# Redesigning a minibinder for 60S ribosomal protein L12

The target is eukaryotic 60S ribosomal protein L12.

Target sequence: MAPKFDPNEIKIIYLRATGGEVGASSALAPKIGPLGLSPKKVGEDIAKATSQWKGLRVTVQLTIQNRQAAVSVVPSASSLVIKALKEPPRDRKKEKNIKHTGNITLDEVFDIARTMKSKSLAKELSGTVKEILGTAQSVGCTVDGQPPHDIIEGIDSGDVEVPEE

Starting binder: GIEEIREFVRDFFEGMLEDVDEDDKGEFREVRLEIRELARLYIKEMSEIKGFDKEDVADVFWDILWKIFN

Backbone model:
Amino acid sequence: MAPKFDPNEIKIIYLRATGGEVGASSALAPKIGPLGLSPKKVGEDIAKATSQWKGLRVTVQLTIQNRQAAVSVVPSASSLVIKALKEPPRDRKKEKNIKHTGNITLDEVFDIARTMKSKSLAKELSGTVKEILGTAQSVGCTVDGQPPHDIIEGIDSGDVEVPEE
Amino acid sequence: GIEEIREFVRDFFEGMLEDVDEDDKGEFREVRLEIRELARLYIKEMSEIKGFDKEDVADVFWDILWKIFN
Repeated sequence: MAPKFDPNEIKIIYLRATGGEVGASSALAPKIGPLGLSPKKVGEDIAKATSQWKGLRVTVQLTIQNRQAAVSVVPSASSLVIKALKEPPRDRKKEKNIKHTGNITLDEVFDIARTMKSKSLAKELSGTVKEILGTAQSVGCTVDGQPPHDIIEGIDSGDVEVPEE
Repeated sequence: GIEEIREFVRDFFEGMLEDVDEDDKGEFREVRLEIRELARLYIKEMSEIKGFDKEDVADVFWDILWKIFN
């Protein structure tokens, strides 16, 4: 039998969820049940917290203390790029090896960079923008119809202008 | 110690990889990218909440990442 839960101790659990869906991953119940939490209630809280991410796979953080779970979406550049693609819903059980071959605009990249600026080590927005473009390259999408690395080169050369803010 | 750090980091990876079909290379790639992005946040949290040394957490984190995805 597992040791009794100390309700004052802070426990952090990361998991991936499909936005807006009720019902946590199969790992949720074994991890939170012994802590005195209802997997059903936590699963409903996850669905509520991820409502802006409907149909998208996102990382959720559970902060557990005092027999309560606070649920939050962990923002990432990759999640924001994929969200901006506005792809049609996909059945991930039938469509494997999904590739994000869509396109986002450079203005959308700027908006994502502004969102992520507080977490960036870059001193200027242009540095954060290049980080987002690198993420877009890894995701596999284009930006303004171009490979993201071409836009990065344009920023470095001065051919592509980035707002200061 | 280091063995406790390994336990926490393995639990993190287990949570992120739950329900990922290894045959779904697209999902596997997405999770790898997400894990890499979360590294800094995770290392910071382990230091602040559990008092672990940041360099020890980072070393364990990147070692496990490499072993799982390579």

All structures and binding effects described here are computed predictions, not experimental measurements.

## Trial 1: E to Q at position 27, K to V at position 50

In the binder's second helix, E27 forms salt bridges with target R16, R57 and R92, while K50 pairs with target E9 and hydrogen-bonds to the I10 backbone. What happens when both become neutral?

Prediction: The variant is predicted to bind far more weakly than the start. Q27 only grazes target R92, and V50 only grazes I10. Glutamine has glutamate's size without its charge, so lost salt bridges are the likely cause.

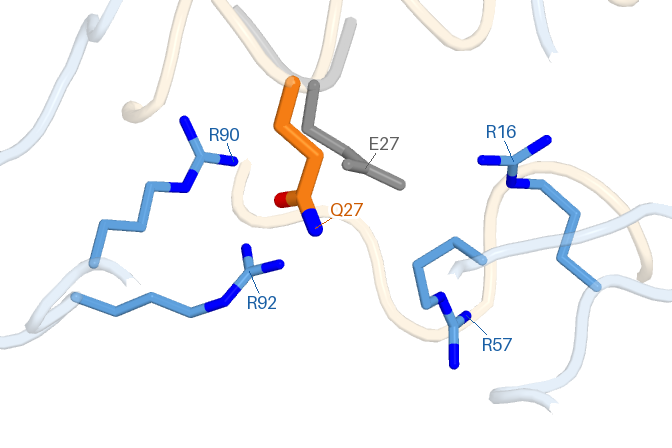
E to Q at position 27 (old side chain gray, new orange), with target R16, R57 and R92 in blue. In every panel, a dashed line is a polar contact in that particular model; the text follows the consensus of the predictions, so the two can differ.

## Trial 2: G to S at position 1, E to D at position 37, L to H at position 41

Binder G1 has no stable target contact. In the second helix, E37 hydrogen-bonds to target A77 and S78, and L41 brushes Y14 and V74. How does this combination fare?

Prediction: It is expected to reduce affinity sharply. D37 holds the target's A77 backbone but loses S78, H41 meets target K119, and the binder shifts position. The shorter acid may lack reach, though H41 could also be responsible.

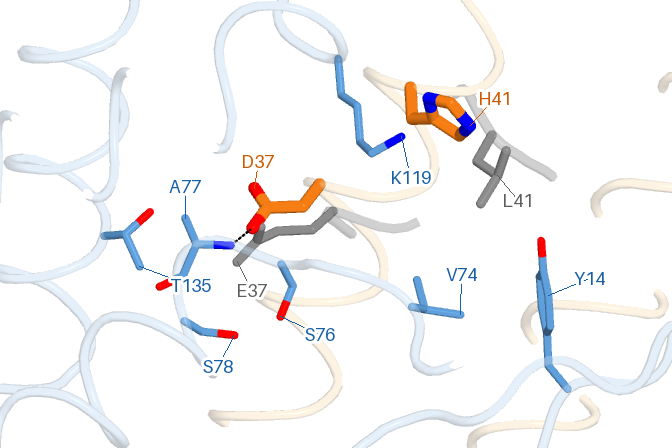
E to D at position 37 and L to H at position 41, with target Y14, A77, S78 and K119.

## Trial 3: F to E at position 8, E to H at position 18, Y to F at position 42

In the binder's first helix, F8 makes no lasting contact, while E18 hydrogen-bonds to target S26 and touches A27. Y42, in the second, rests against target Y14. What do these substitutions do?

Prediction: This design is predicted to bind more tightly, and it becomes the running best with all three substitutions. H18 nestles against target L15, A24 and A27 and hydrogen-bonds to the R16 backbone. F42 keeps target Y14, E8 grazes K11, and binder D19 and R29 gain bonds to target R57 and N97, respectively. Histidine's fit is a plausible reason, but its effect is not isolated.

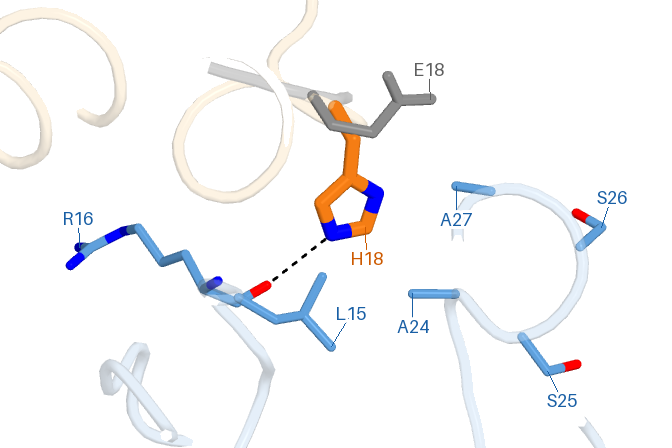
E to H at position 18, with target L15, R16, A24, S26 and A27.

## Trial 4: F to I at position 12, L to F at position 38

Binder F12 lies against target Y14, and L38, on the other helix, against T59. Can an aromatic ring move from one position to the other?

Prediction: Much weaker binding is predicted. I12 still meets target Y14, but F38 leaves T59, and binder G15, M16 and H18 lose contacts with target R16. The altered shapes may unseat the first helix.

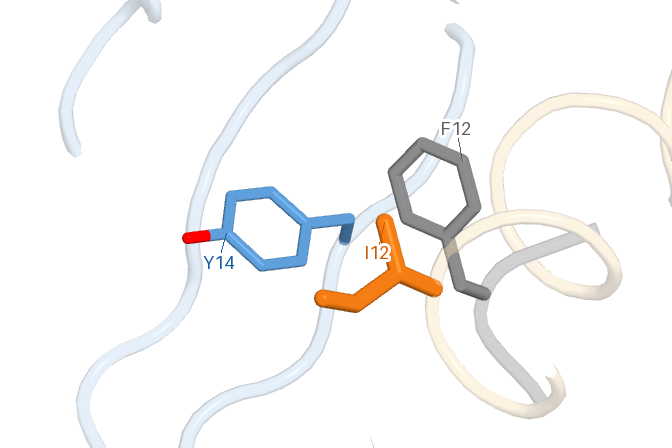
F to I at position 12, with target Y14.

## Trial 5: E to D at position 14, E to V at position 34, I to W at position 49

Binder E14 pairs with target K31. E34, in the second helix, pairs with target R16 and hydrogen-bonds to T59 and S76, while I49 touches target I10 and I12. What follows from a more hydrophobic surface?

Prediction: Affinity is expected to fall steeply. No reliable binding arrangement emerges, so the new contacts are unknown. Valine cannot make glutamate's polar bonds, which makes position 34 a suspect, alongside tryptophan's bulk.

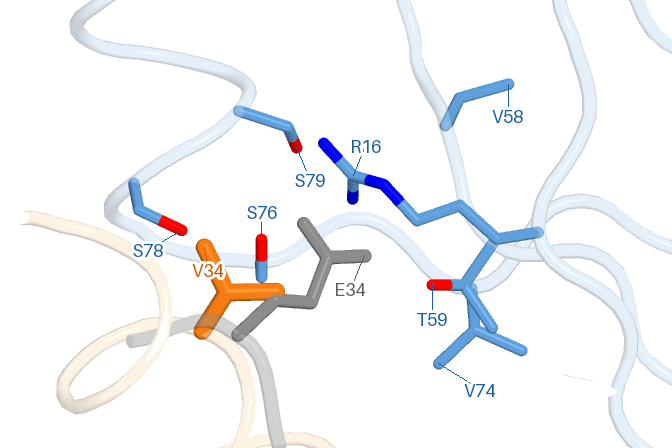
E to V at position 34, overlaid on the running best's pose, with target R16, T59 and S76.

## Trial 6: D to Y at position 24, K to M at position 25

Where the binder's loop enters the second helix, D24 touches target K96 and K25 touches N97. Do uncharged side chains suit this corner?

Prediction: The pair is expected to reduce affinity. Y24 spreads over target K93, K94 and K96, and M25 forms a backbone hydrogen bond with K96, but binder D21 loses its salt bridge there. This lysine-rich target loop may prefer an acidic partner.

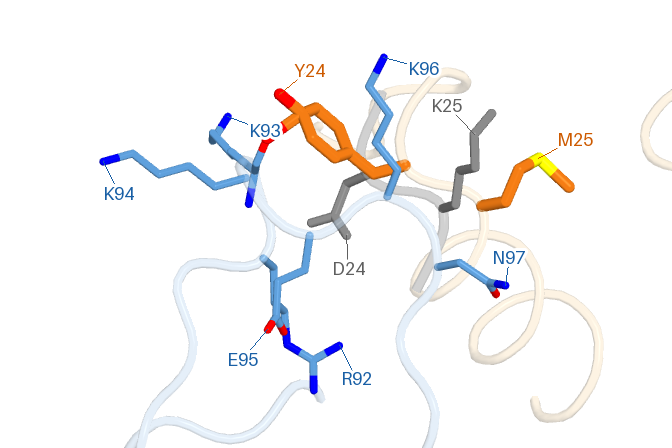
D to Y at position 24 and K to M at position 25, with target K93, K94, K96 and N97.

## Trial 7: E to D at position 27, L to V at position 33, K to R at position 50

Binder E27 bridges target R16, R57 and R92, L33 touches S78 and S138, and K50 bonds to the I10 backbone. Are chemically similar residues interchangeable here?

Prediction: The variant is predicted to bind more weakly. D27 keeps target R16 and R57 but loses R92, and V33 falls out of contact, suggesting that length matters. R50 pairs with target E9 but sits near the like-charged K11.

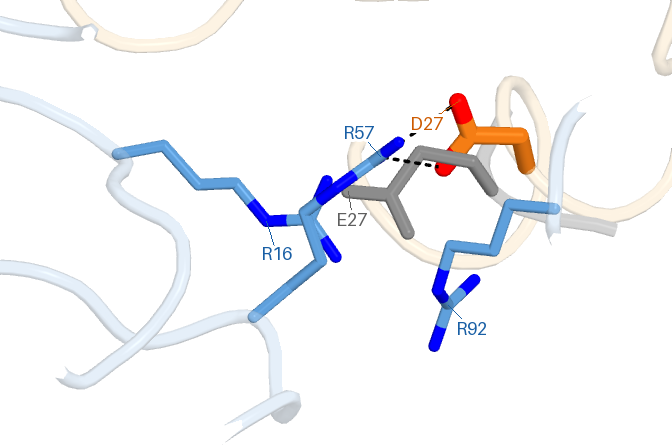
E to D at position 27, with target R16, R57 and R92.

## Trial 8: E to R at position 14, E to N at position 34, E to Q at position 37

Binder E14 pairs with target K31, E34 engages R16, T59 and S76, and E37 bonds to A77 and S78. What if one charge is reversed and two are removed?

Prediction: A large drop in affinity is expected, and the binder cannot be placed with confidence. No contacts are available to explain this, although R14 might repel target K31, and N34 cannot form a salt bridge.

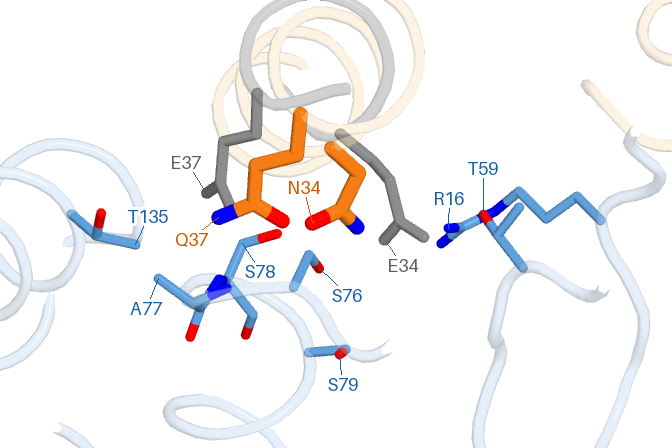
E to N at position 34 and E to Q at position 37, overlaid on the running best's pose, with target R16, T59, S76 and S78.

## Trial 9: E to D at position 8, E to D at position 37

Binder E8 only brushes target K11, whereas E37 bonds to the backbone of A77 and S78 at the start of a target helix. Does shortening both acids matter?

Prediction: Weaker binding is predicted. D8 has no stable contact, and D37 keeps target S78 but releases A77. Exposed backbone NH groups at a helix's start welcome a carboxylate, and aspartate seems too short to engage both residues.

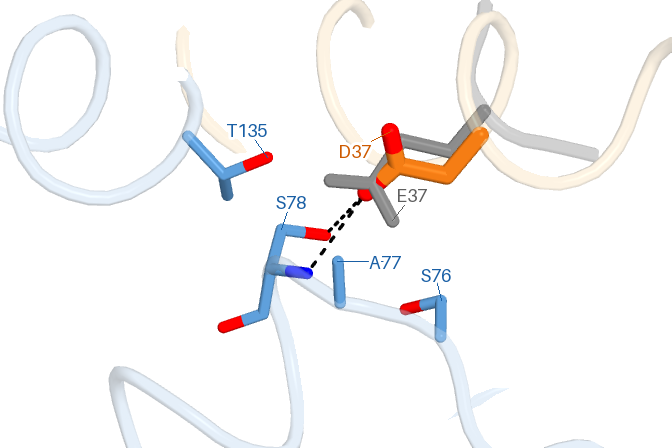
E to D at position 37, with target S76, A77 and S78.

## Trial 10: D to Y at position 24, E to N at position 37

Binder D24 leans on target K96, and E37 caps the target helix at A77 and S78. How do neutral replacements compare?

Prediction: They are expected to reduce affinity greatly. Y24 touches target K93 and K96, binder D21 again loses its salt bridge, and N37 retains only a bond to the target's S78 backbone. Short and uncharged, asparagine probably makes a poor cap.

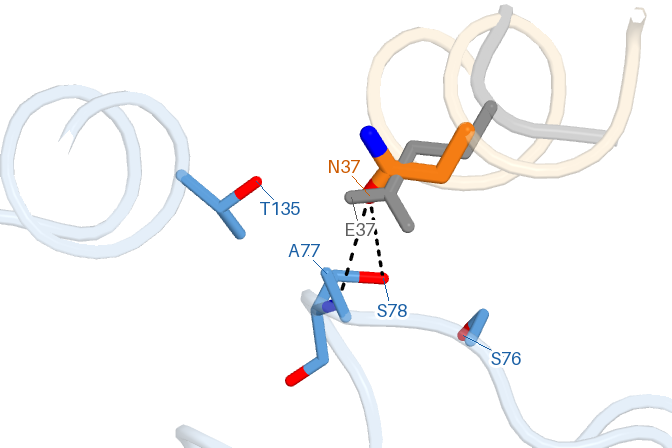
E to N at position 37, with target S76, A77 and S78.

## Trial 11: D to E at position 11, I to V at position 49

D11, in the binder's first helix, forms a salt bridge with target K11. I49, in the second, sits against target I10 and I12. What comes of lengthening one and trimming the other?

Prediction: Together they are expected to enhance affinity, and both join the running best. E11 and V49 keep the same target partners, so the contacts do not explain the gain.

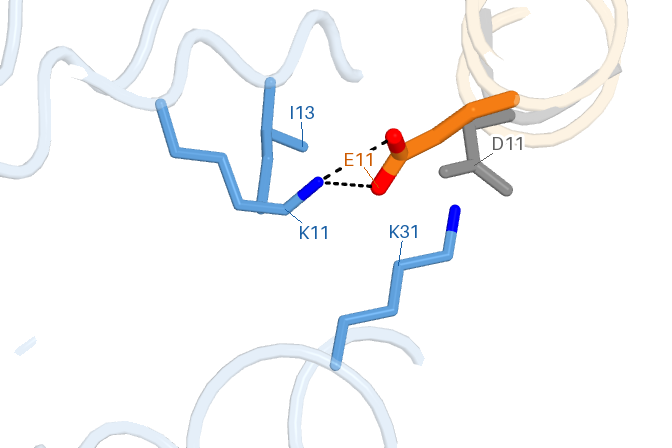
D to E at position 11, with target K11, I13 and K31.

## Trial 12: D to N at position 24, K to P at position 25, E to D at position 37

Binder D24 touches target K96, K25 shares a backbone hydrogen bond with it, and E37 holds A77 and S78. How does the design respond?

Prediction: It is predicted to bind more weakly than the new running best. N24 bonds to the target backbone at E95 and K96, but P25, lacking a backbone NH, only skims that loop. D37 loses target A77, and binder E27 loses its bridges to R16 and R57. Any of these losses could contribute.

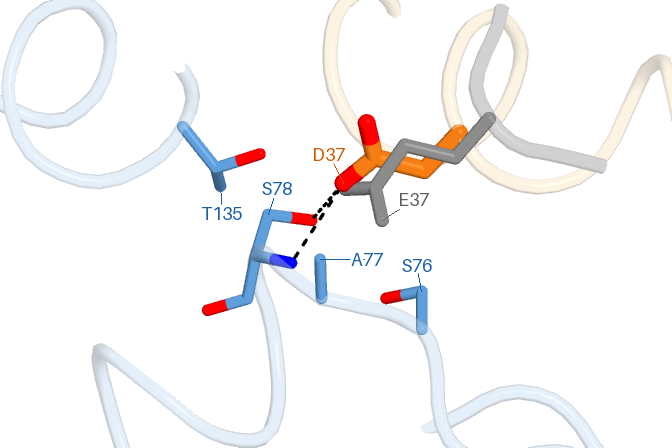
E to D at position 37, with target S76, A77, S78 and T135.

## Trial 13: E to Q at position 14, E to Y at position 30

Binder E14 pairs with target K31. E30, in the second helix, bridges target R16 and R92, touches I82 and hydrogen-bonds to H100. Can an amide and a ring fill these roles?

Prediction: Binding is predicted to be far weaker. Q14 still touches target K31, while Y30 lies against I82 and H100 and bonds to the V139 backbone. These contacts apparently cannot replace the salt bridges.

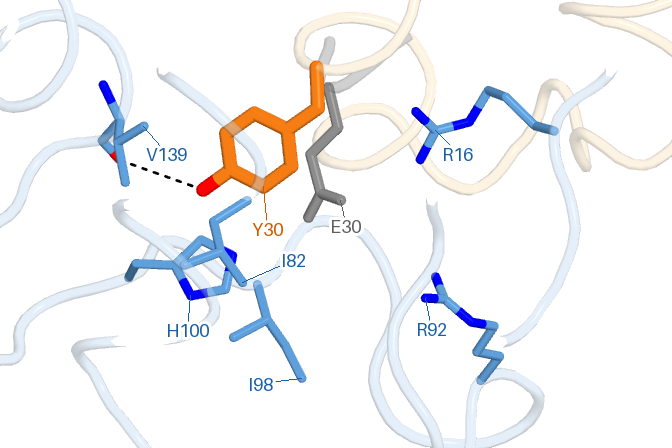
E to Y at position 30, with target R16, I82, R92, H100 and V139.

## Trial 14: F to R at position 12, D to S at position 23

Binder F12 rests on target Y14, and D23, in the loop, pairs with target K96. What does a shift toward positive charge bring?

Prediction: The substitutions are expected to reduce affinity substantially. R12 contacts target I12 and Y14, S23 scarcely reaches K96, and binder G15 and H18 lose their bonds to the target's R16 backbone. The first helix appears to settle differently, perhaps compounding the lost salt bridge.

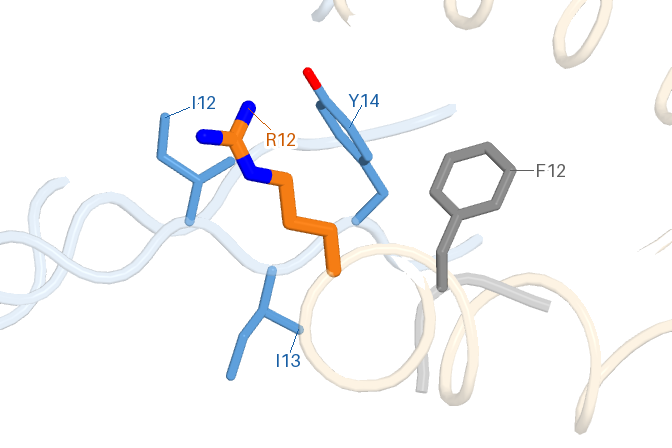
F to R at position 12, with target I12, I13 and Y14.

## Trial 15: E to D at position 14, E to D at position 34

Binder E14 pairs with target K31, while E34 pairs with R16 and hydrogen-bonds to T59 and S76. What happens with the same charges on shorter side chains?

Prediction: The variant is predicted to bind much more weakly. Both salt bridges survive, but D34 trades target T59 for S78, and binder H18 and E27 lose bonds to target R16. Shorter acids may keep their charge partners at their neighbors' expense.

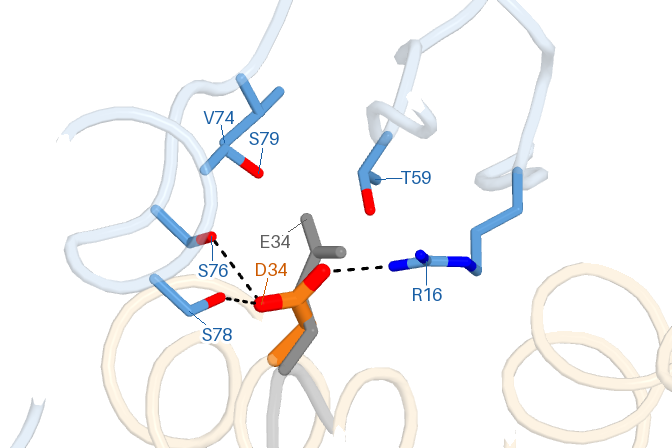
E to D at position 34, with target R16, T59, S76 and S78.

## Trial 16: G to E at position 15, D to W at position 24, R to Q at position 29

G15, in the binder's first helix, makes a backbone hydrogen bond with target R16. D24 touches target K96, and R29 bonds to N97. How do these replacements fit?

Prediction: Affinity is expected to drop markedly. E15 pairs with target K31 and W24 touches R92 and K96, but Q29 loses contact, and binder positions 15 and 18 let go of the target's R16 backbone. Glycine probably permits a close approach that glutamate obstructs.

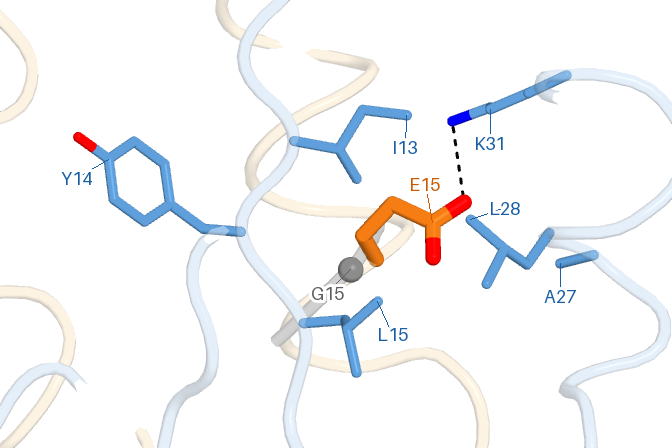
G to E at position 15, with target Y14, L15 and K31.

## The final design

The overall best comes from trial 11 and is predicted to bind far more tightly than the start. It carries F to E at position 8, D to E at position 11, E to H at position 18, Y to F at position 42 and I to V at position 49.

Final binder: GIEEIREEVREFFEGMLHDVDEDDKGEFREVRLEIRELARLFIKEMSEVKGFDKEDVADVFWDILWKIFN

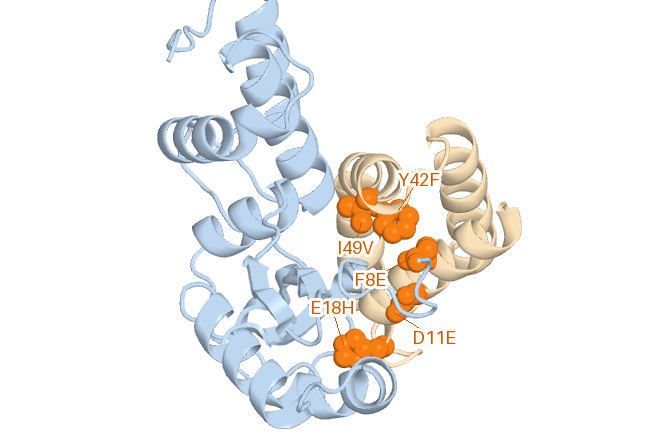
The final complex, with the target pale blue, the binder pale orange and the substituted side chains as orange spheres.

## What this target wants

Because every trial combines substitutions, preferences at single positions are inferences. Above all, the predictions favor glutamates along the binder's second helix: E27, E30 and E34 facing the target's cluster of R16, R57 and R92, and E37 capping the helix at A77 and S78. Both charge and reach seem to matter.

On the first helix, they favor glycine at 15 and histidine at 18 against the target's R16 backbone, with E11 and E14 meeting target K11 and K31. Aromatic F12 and F42 suit target Y14, compact V49 suits I10 and I12, and an acidic binder loop complements target K96.

The predictions argue against shortening or neutralizing the central glutamates, removing the loop's acids, or adding bulk at binder positions 15, 24, 38 and 49.